# A nanobody against a chorismate binding enzyme from Prevotella

The surface covered by the nanobody consists of a short, highly charged helix, the loop leading into it, and neighbouring strands bearing basic side chains. It belongs to a chorismate binding enzyme from Prevotella, and the sequence shown may be one domain of that protein.

Target: MCRFIETIRVERGVVSNAAYHLRRMNATRKHFWGDARELRMEDFATAIDPRMDCAKLRFEYDGTDIYNLSCTPYSRRTVRSLRLVTDNGIDYSYKSADRSALDRLKAMRDGSDEVIIVRNGLLTDTSYTNIALFDGCEWLTPKSPLLAGTQRASLIDRQRLREVDIRSDDLWSFDYIALFNAMMNLGEMILPVRTSVKRK

Starting nanobody: EVQLVESGGGLVQPGGSLRLSCAASGRTSGINSMGWFRQAPGQEREFVALINLYTGSIDYSDSAKGRFTISRDNAKNTVYLQMNSLKPEDTGVYFCAALGSDDDDDDYWGQGTQVTVSS

Computed backbone of the complex, before any changes:
């Protein structure tokens, strides 16, 4: 049985990117279960604790219902080093509860803190974030990510990111890499490429 | 916290077989996948086999396909690796790993069990 995950940043009761989360989860449900009712904020808002400064609202869902709904304090992982790993066959187009392909790639980090996943010579995502590269003027994000993240979509709409194909061979020509997802805004985790990404 | 205990390693002749076991204890509800990784002296740790505890989906490395079988016993929180047709290049320390269910969860590793394949 297929289940999908939604992870939502909530700060003192304020839901980040609510419209993007609703749009993504309902598009997923329409794709796999064409007659599923649309989920609404009311279906998961009761779990929100407005007293938490930064909380992770997380649940699983399918075409029928929501499962394992929780709202817990969020603590960000420390990432200081990255390495490239290649998987040309990887497909994580929907945020599946079956993360086995991402788990395998994360485990290949070999002393680095995270991986940058390369598909057909192009940069995509890390095991849990979208990425953006700074060229000295603007932030560029892979045109074909593994997962179309909700914050990624919001940033593109606000013209904070420009979508381009980024070859893995060109990575070290960039100054900085930013890691971001629904819980981490663009700018919260920035690493210098030339010292943080392991060369082969 | 999750604790992993491996067993079943040893010395075996080329072409022989071993069965590794990994018993998980503690707070296992956050684990998404369990599997096996190995490390030869002077080498990076490499992936061998992984089973998703949520879906039952199984992945193998190219070197393990056709020779190794990962399986689980849900009742005992135990994962097995049946290794057949062993070769000298399979020599190394085999680690059990438990990979978290959430983007921000840590991974857990056992202490490892030695597998030596030599004539």

Numbering runs sequentially along each chain, without an antibody scheme. All structures and outcomes here are computed predictions, and real binding may differ.

In the starting model, the binder's CDR1 hydrogen-bonds to target Asp103, and CDR2 reaches target Asp98. Framework phenylalanines lie against the helix, while the aspartates of CDR3 meet target lysines and arginines. Each candidate is made from, and compared with, the best design so far, called the current lead.

## CDR2 and the start of the helix

The first candidate changes asparagine 52 to aspartate and aspartate 59 to glutamate, and ranks about level with the starting design, which remains the lead. The longer Glu59 gains a salt bridge to target Arg104 and a hydrogen bond to Ser100. Asp52, however, replaces a hydrogen bond to target Asp98 with an encounter between like charges. Gain and loss may cancel.

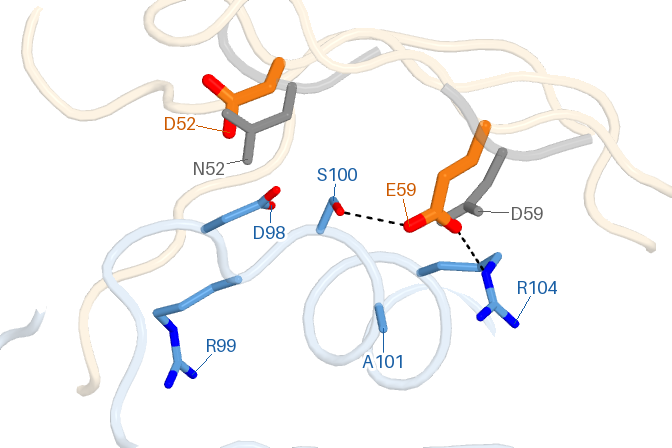
Aspartate 59 to glutamate and asparagine 52 to aspartate near target Asp98, Ser100 and Arg104, with old side chains gray, new ones orange and target residues blue. Each close-up shows one of several predicted models, with close polar atoms joined by dashes; the discussion ignores those that don't recur across predictions.

Changing tyrosine 54 to phenylalanine, serine 57 to arginine and serine 101 to tyrosine is expected to reduce affinity. Tyr54 hydrogen-bonds to target Arg3 and Glu60, which phenylalanine cannot do, and both serines give way to bulky residues. The candidate has no reliable modelled position, so the cause is unresolved.

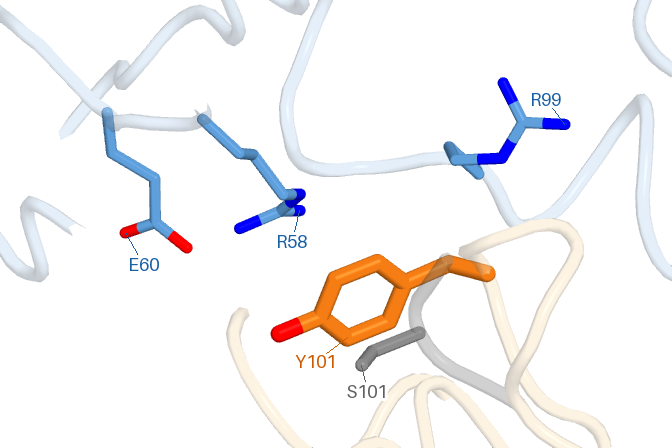
Serine 101 to tyrosine, laid onto the earlier pose, with target Arg58, Glu60 and Arg99.

Asparagine 52 to histidine is predicted to bind more tightly and becomes the current lead. The hydrogen bond to target Asp98 gives way to ring packing against Ser100 and Asp103. Binder Asp59 also settles against target Arg104, while binder Phe47 moves from that arginine to Ala107. A closer fit along the helix may account for the gain.

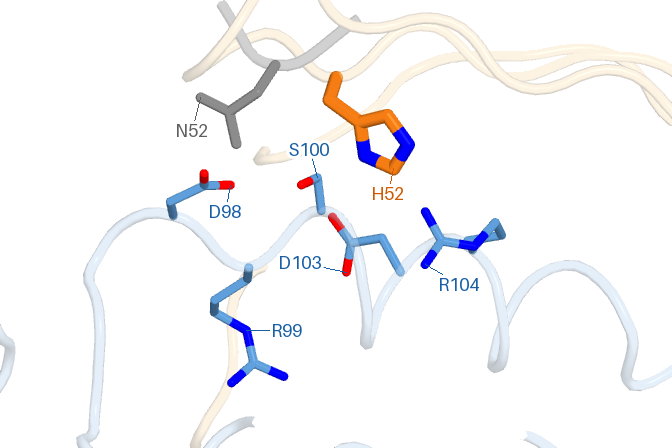
Asparagine 52 to histidine with target Asp98, Arg99, Ser100, Asp103 and Arg104.

## The CDR3 loop and its CDR2 neighbours

Changing the binder's aspartate 103, in CDR3, to proline is expected to enhance affinity, and the substitution is kept. In the lead's model the aspartate pairs with target Lys95. Proline instead rests against target Arg99 and Tyr128, and its backbone hydrogen-bonds to Arg77. Although binder Asp104 and Asp105 lose contacts, a nonpolar ring that restrains the loop plausibly suits the tyrosine.

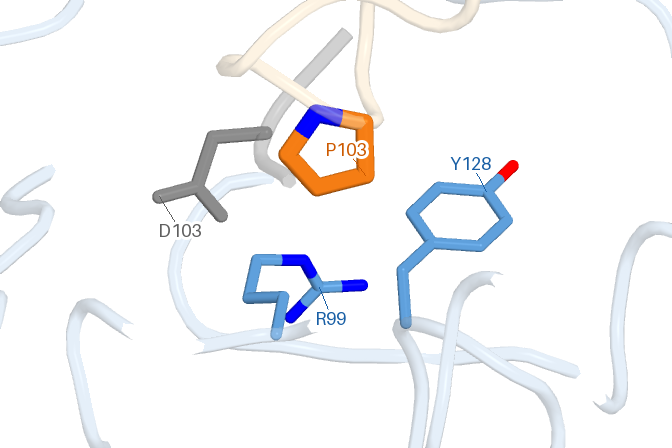
Aspartate 103 to proline beside target Arg99 and Tyr128, with the old binder laid onto the new pose.

Returning histidine 52 to asparagine is predicted to bind far more weakly, so histidine stays. Its ring lies against target Ser100, whereas asparagine only grazes Ser100 and Asp98, without recovering its original hydrogen bond. In this setting the smaller residue seems to offer neither packing nor a polar anchor.

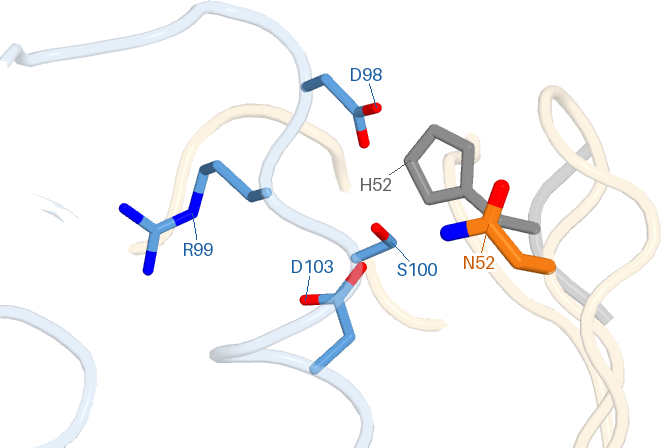
Histidine 52 to asparagine with target Asp98, Arg99, Ser100 and Asp103.

The next candidate combines isoleucine 58 to leucine, aspartate 102 to glutamate and aspartate 104 to glycine. It comes out ahead in the prediction, and all three are carried forward. Binder position 58 makes no stable contact either way. Asp102 forms a salt bridge with target Lys56, while the longer glutamate also pairs with Arg58. Gly104 gives up contacts with target Lys56 and Tyr74.

The binder also shifts, bringing its Phe37 against target Arg104 and Met108 and its Phe47 back to Arg104, while its Ser33 and Glu44 lose polar contacts. Glycine's flexibility may permit this, but no single substitution can be credited.

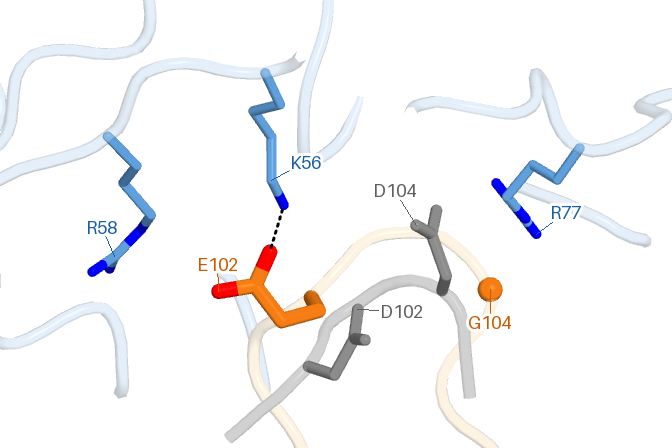
Aspartate 104 to glycine and aspartate 102 to glutamate near target Lys56, Arg58 and Arg77, with the old binder laid onto the new pose.

## The flanks of the helix

Histidine 52 to leucine ranks worse and is dropped. Both residues touch target Asp98, but with leucine the binder's Thr55 and Ser57 lose their hydrogen bonds to it, and Asp59 no longer lies against target Arg104. A purely nonpolar side chain may unsettle this polar patch.

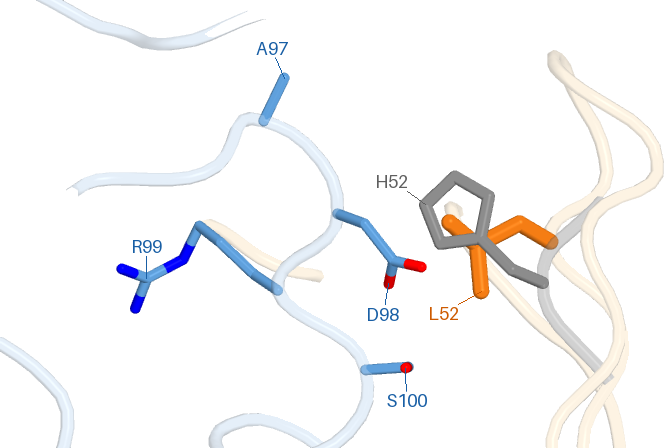
Histidine 52 to leucine with target Ala97, Asp98, Arg99 and Ser100.

Together, serine 33 to methionine, aspartate 59 to serine and aspartate 107 to serine are predicted to diminish binding sharply, and the lead is retained. The model cannot place this candidate with confidence. The two aspartates normally pair with target Arg104 and Arg109, and methionine adds bulk where CDR1 skims the helix. Lost charge pairing and crowding are both possible causes.

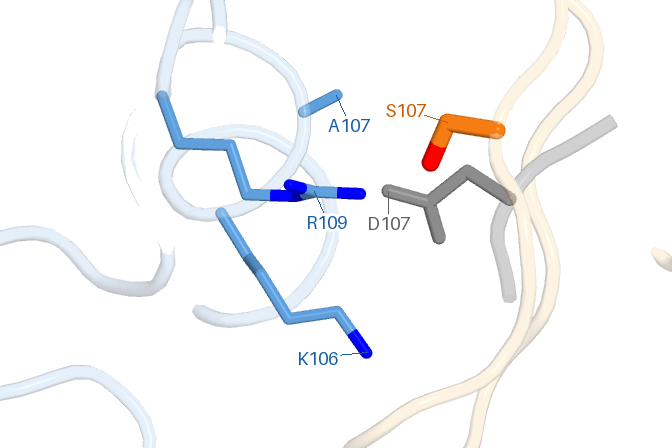
Aspartate 107 to serine with target Lys106, Ala107 and Arg109.

A candidate with aspartate 59 to asparagine, proline 103 to isoleucine and aspartate 107 to threonine comes out behind the current lead in the prediction. Neutral Asn59 loses the salt bridge to target Arg104. Thr107 trades the one to Arg109 for contact with target Ala107, although binder Asp106 takes over that arginine. Isoleucine still meets target Tyr128 and adds Arg77. The uncompensated loss at Arg104 is a plausible, though not isolated, cause.

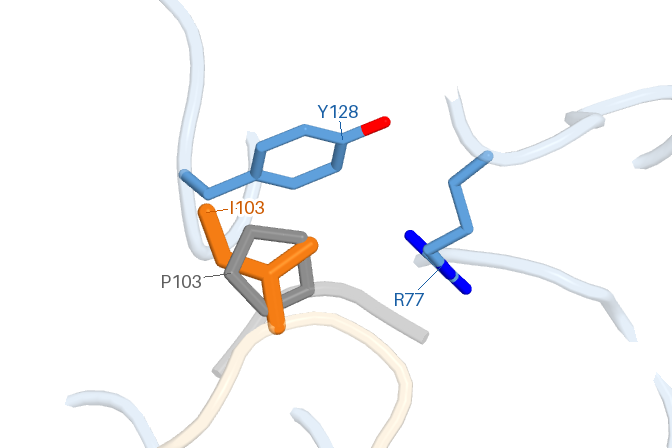
Proline 103 to isoleucine with target Arg77 and Tyr128.

Changing histidine 52 to tyrosine, glycine 100 to asparagine and aspartate 107 to glutamine ranks far worse and is discarded. No dependable complex emerges. Tyrosine needs more room beside target Asp98, asparagine adds a side chain near target Asp103 and Lys106, and glutamine lacks the charge that pairs with Arg109. Any of these could contribute.

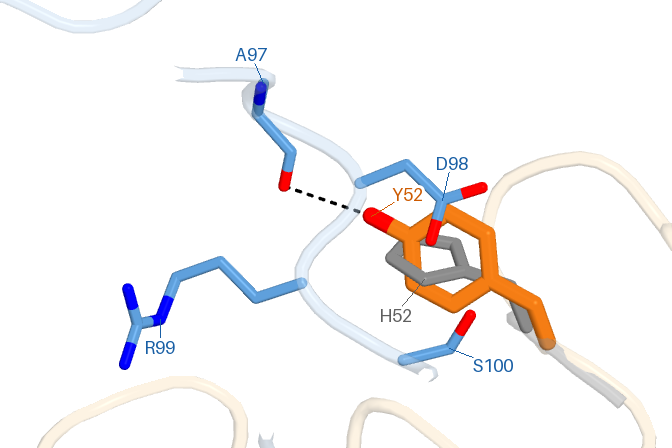
Histidine 52 to tyrosine with target Ala97, Asp98, Arg99 and Ser100.

Histidine 52 to asparagine, now with tyrosine 54 to lysine, is predicted to boost binding and gives a new lead. This time Asn52 hydrogen-bonds to target Asp98 and Ser100, where histidine merely rests against Asp98. Position 54 has no lasting contact before or after, and binder Thr55, Ser101 and Glu102 each lose an interaction, the last with target Arg58. The contrast with the earlier reversion suggests that asparagine's value depends on context, perhaps the shifted pose or the new lysine.

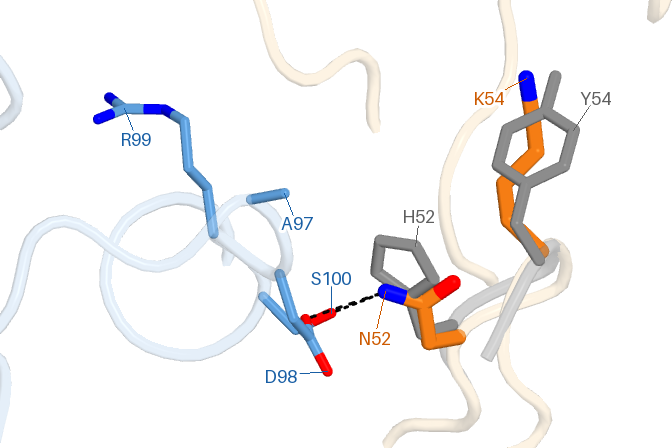
Histidine 52 to asparagine and tyrosine 54 to lysine with target Ala97, Asp98, Arg99 and Ser100.

Leucine 50 to glutamate is expected to reduce affinity severely and is not kept. This CDR2 leucine lies against target Ser100 and Arg104, and its replacement leaves the binder's position uncertain. Although an acid might seem to suit arginine, the site probably needs nonpolar packing, and burying a charge is costly.

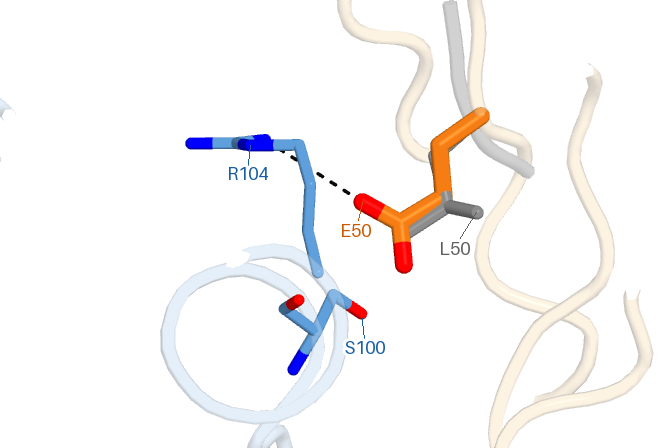
Leucine 50 to glutamate with target Ser100 and Arg104.

## CDR3 beside Lys56 and Tyr128

Glutamate 102 to aspartate with proline 103 to aspartate is predicted to bind more weakly than the current lead. Glu102 has a salt bridge to target Lys56 and a backbone hydrogen bond to Lys106, while the shorter aspartate pairs only with Arg58. The new binder Asp103 keeps contact with target Tyr128 and hydrogen-bonds to Tyr74, which apparently does not make up for the lost reach or rigidity.

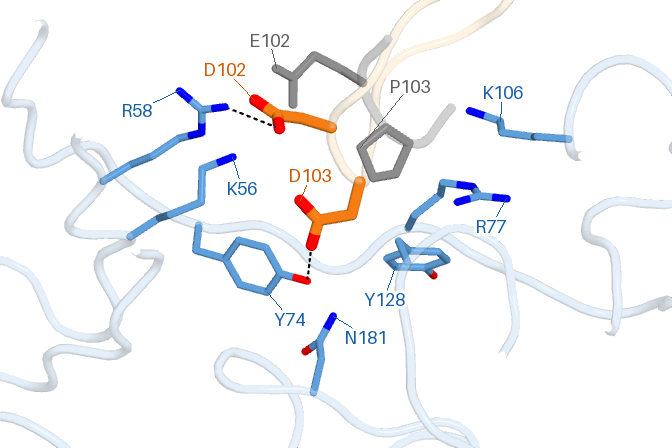
Proline 103 to aspartate and glutamate 102 to aspartate among target Lys56, Arg58, Tyr74, Arg77, Lys106 and Tyr128.

Combining serine 101 to asparagine, proline 103 to aspartate and glycine 104 to proline ranks much worse, leaving the lead in place. Ser101's hydrogen bonds to target Arg99 and Asp103 disappear, as does the packing against Tyr128. Binder Glu102 and Phe37 also lose contacts with target Lys106 and Arg104, respectively. Pro104, like glycine, hardly meets the target, so moving the proline may instead distort the loop.

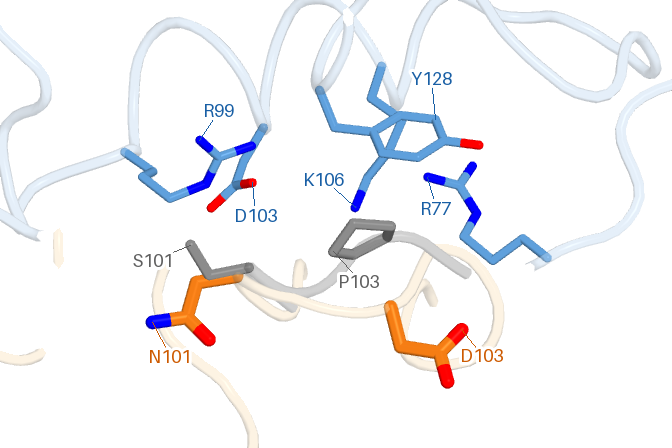
Proline 103 to aspartate and serine 101 to asparagine with target Arg77, Arg99, Asp103, Lys106 and Tyr128.

Serine 57 to glycine, aspartate 59 to asparagine and proline 103 to serine together come out far behind in the prediction. Glycine removes a marginal contact with target Asp98, Asn59 again forfeits the salt bridge to Arg104, and Ser103 only brushes Tyr128. Binder Leu99 also leaves target Arg104. Loosening the CDR2 and CDR3 anchors at once may explain the large drop.

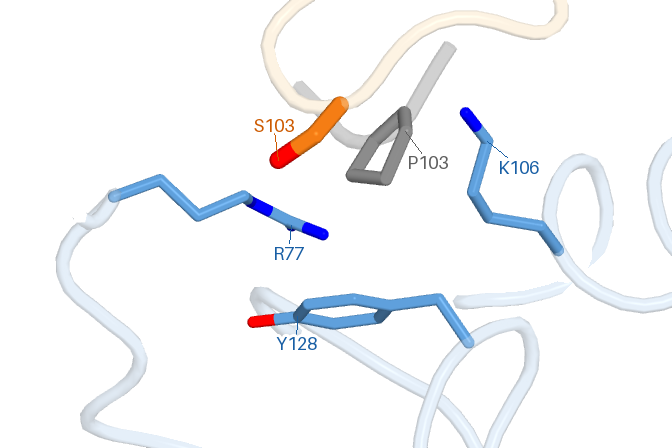
Proline 103 to serine with target Arg77, Lys106 and Tyr128.

## What the target asks of a binder

The best design overall differs from the start by Lys54, Leu58, Glu102, Pro103 and Gly104, with position 52 back at asparagine. It ranks far better than the start, and its interface is predicted with confidence.

Final nanobody: EVQLVESGGGLVQPGGSLRLSCAASGRTSGINSMGWFRQAPGQEREFVALINLKTGSLDYSDSAKGRFTISRDNAKNTVYLQMNSLKPEDTGVYFCAALGSEPGDDDYWGQGTQVTVSS

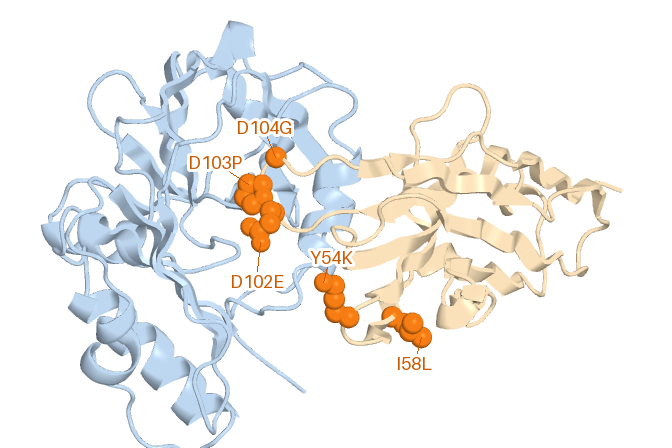
The final complex, with the target pale blue, the binder pale orange and side chains that differ from the start as orange spheres.

The predictions favor a nonpolar cover for target Arg104, Ala107 and Met108, supplied by binder Phe37, Phe47, Leu50, Leu99 and Trp109. Around it, acidic side chains meet basic ones: binder Asp59 with target Arg104, Glu102 with Lys56, Asp107 with Arg109, and Glu44 with Arg83. In CDR3, they favor Ser101 hydrogen-bonding to target Arg99 and Asp103, then proline at 103 against target Tyr128, followed by glycine. Binder position 52 suits a modest polar residue near target Asp98 and Ser100, either histidine or asparagine depending on context.

The predictions argue against an acid at binder position 50 and leucine at 52. Replacing Pro103 or neutralizing positions 59 and 107 also looks unfavorable, although those substitutions appear only in combination with others.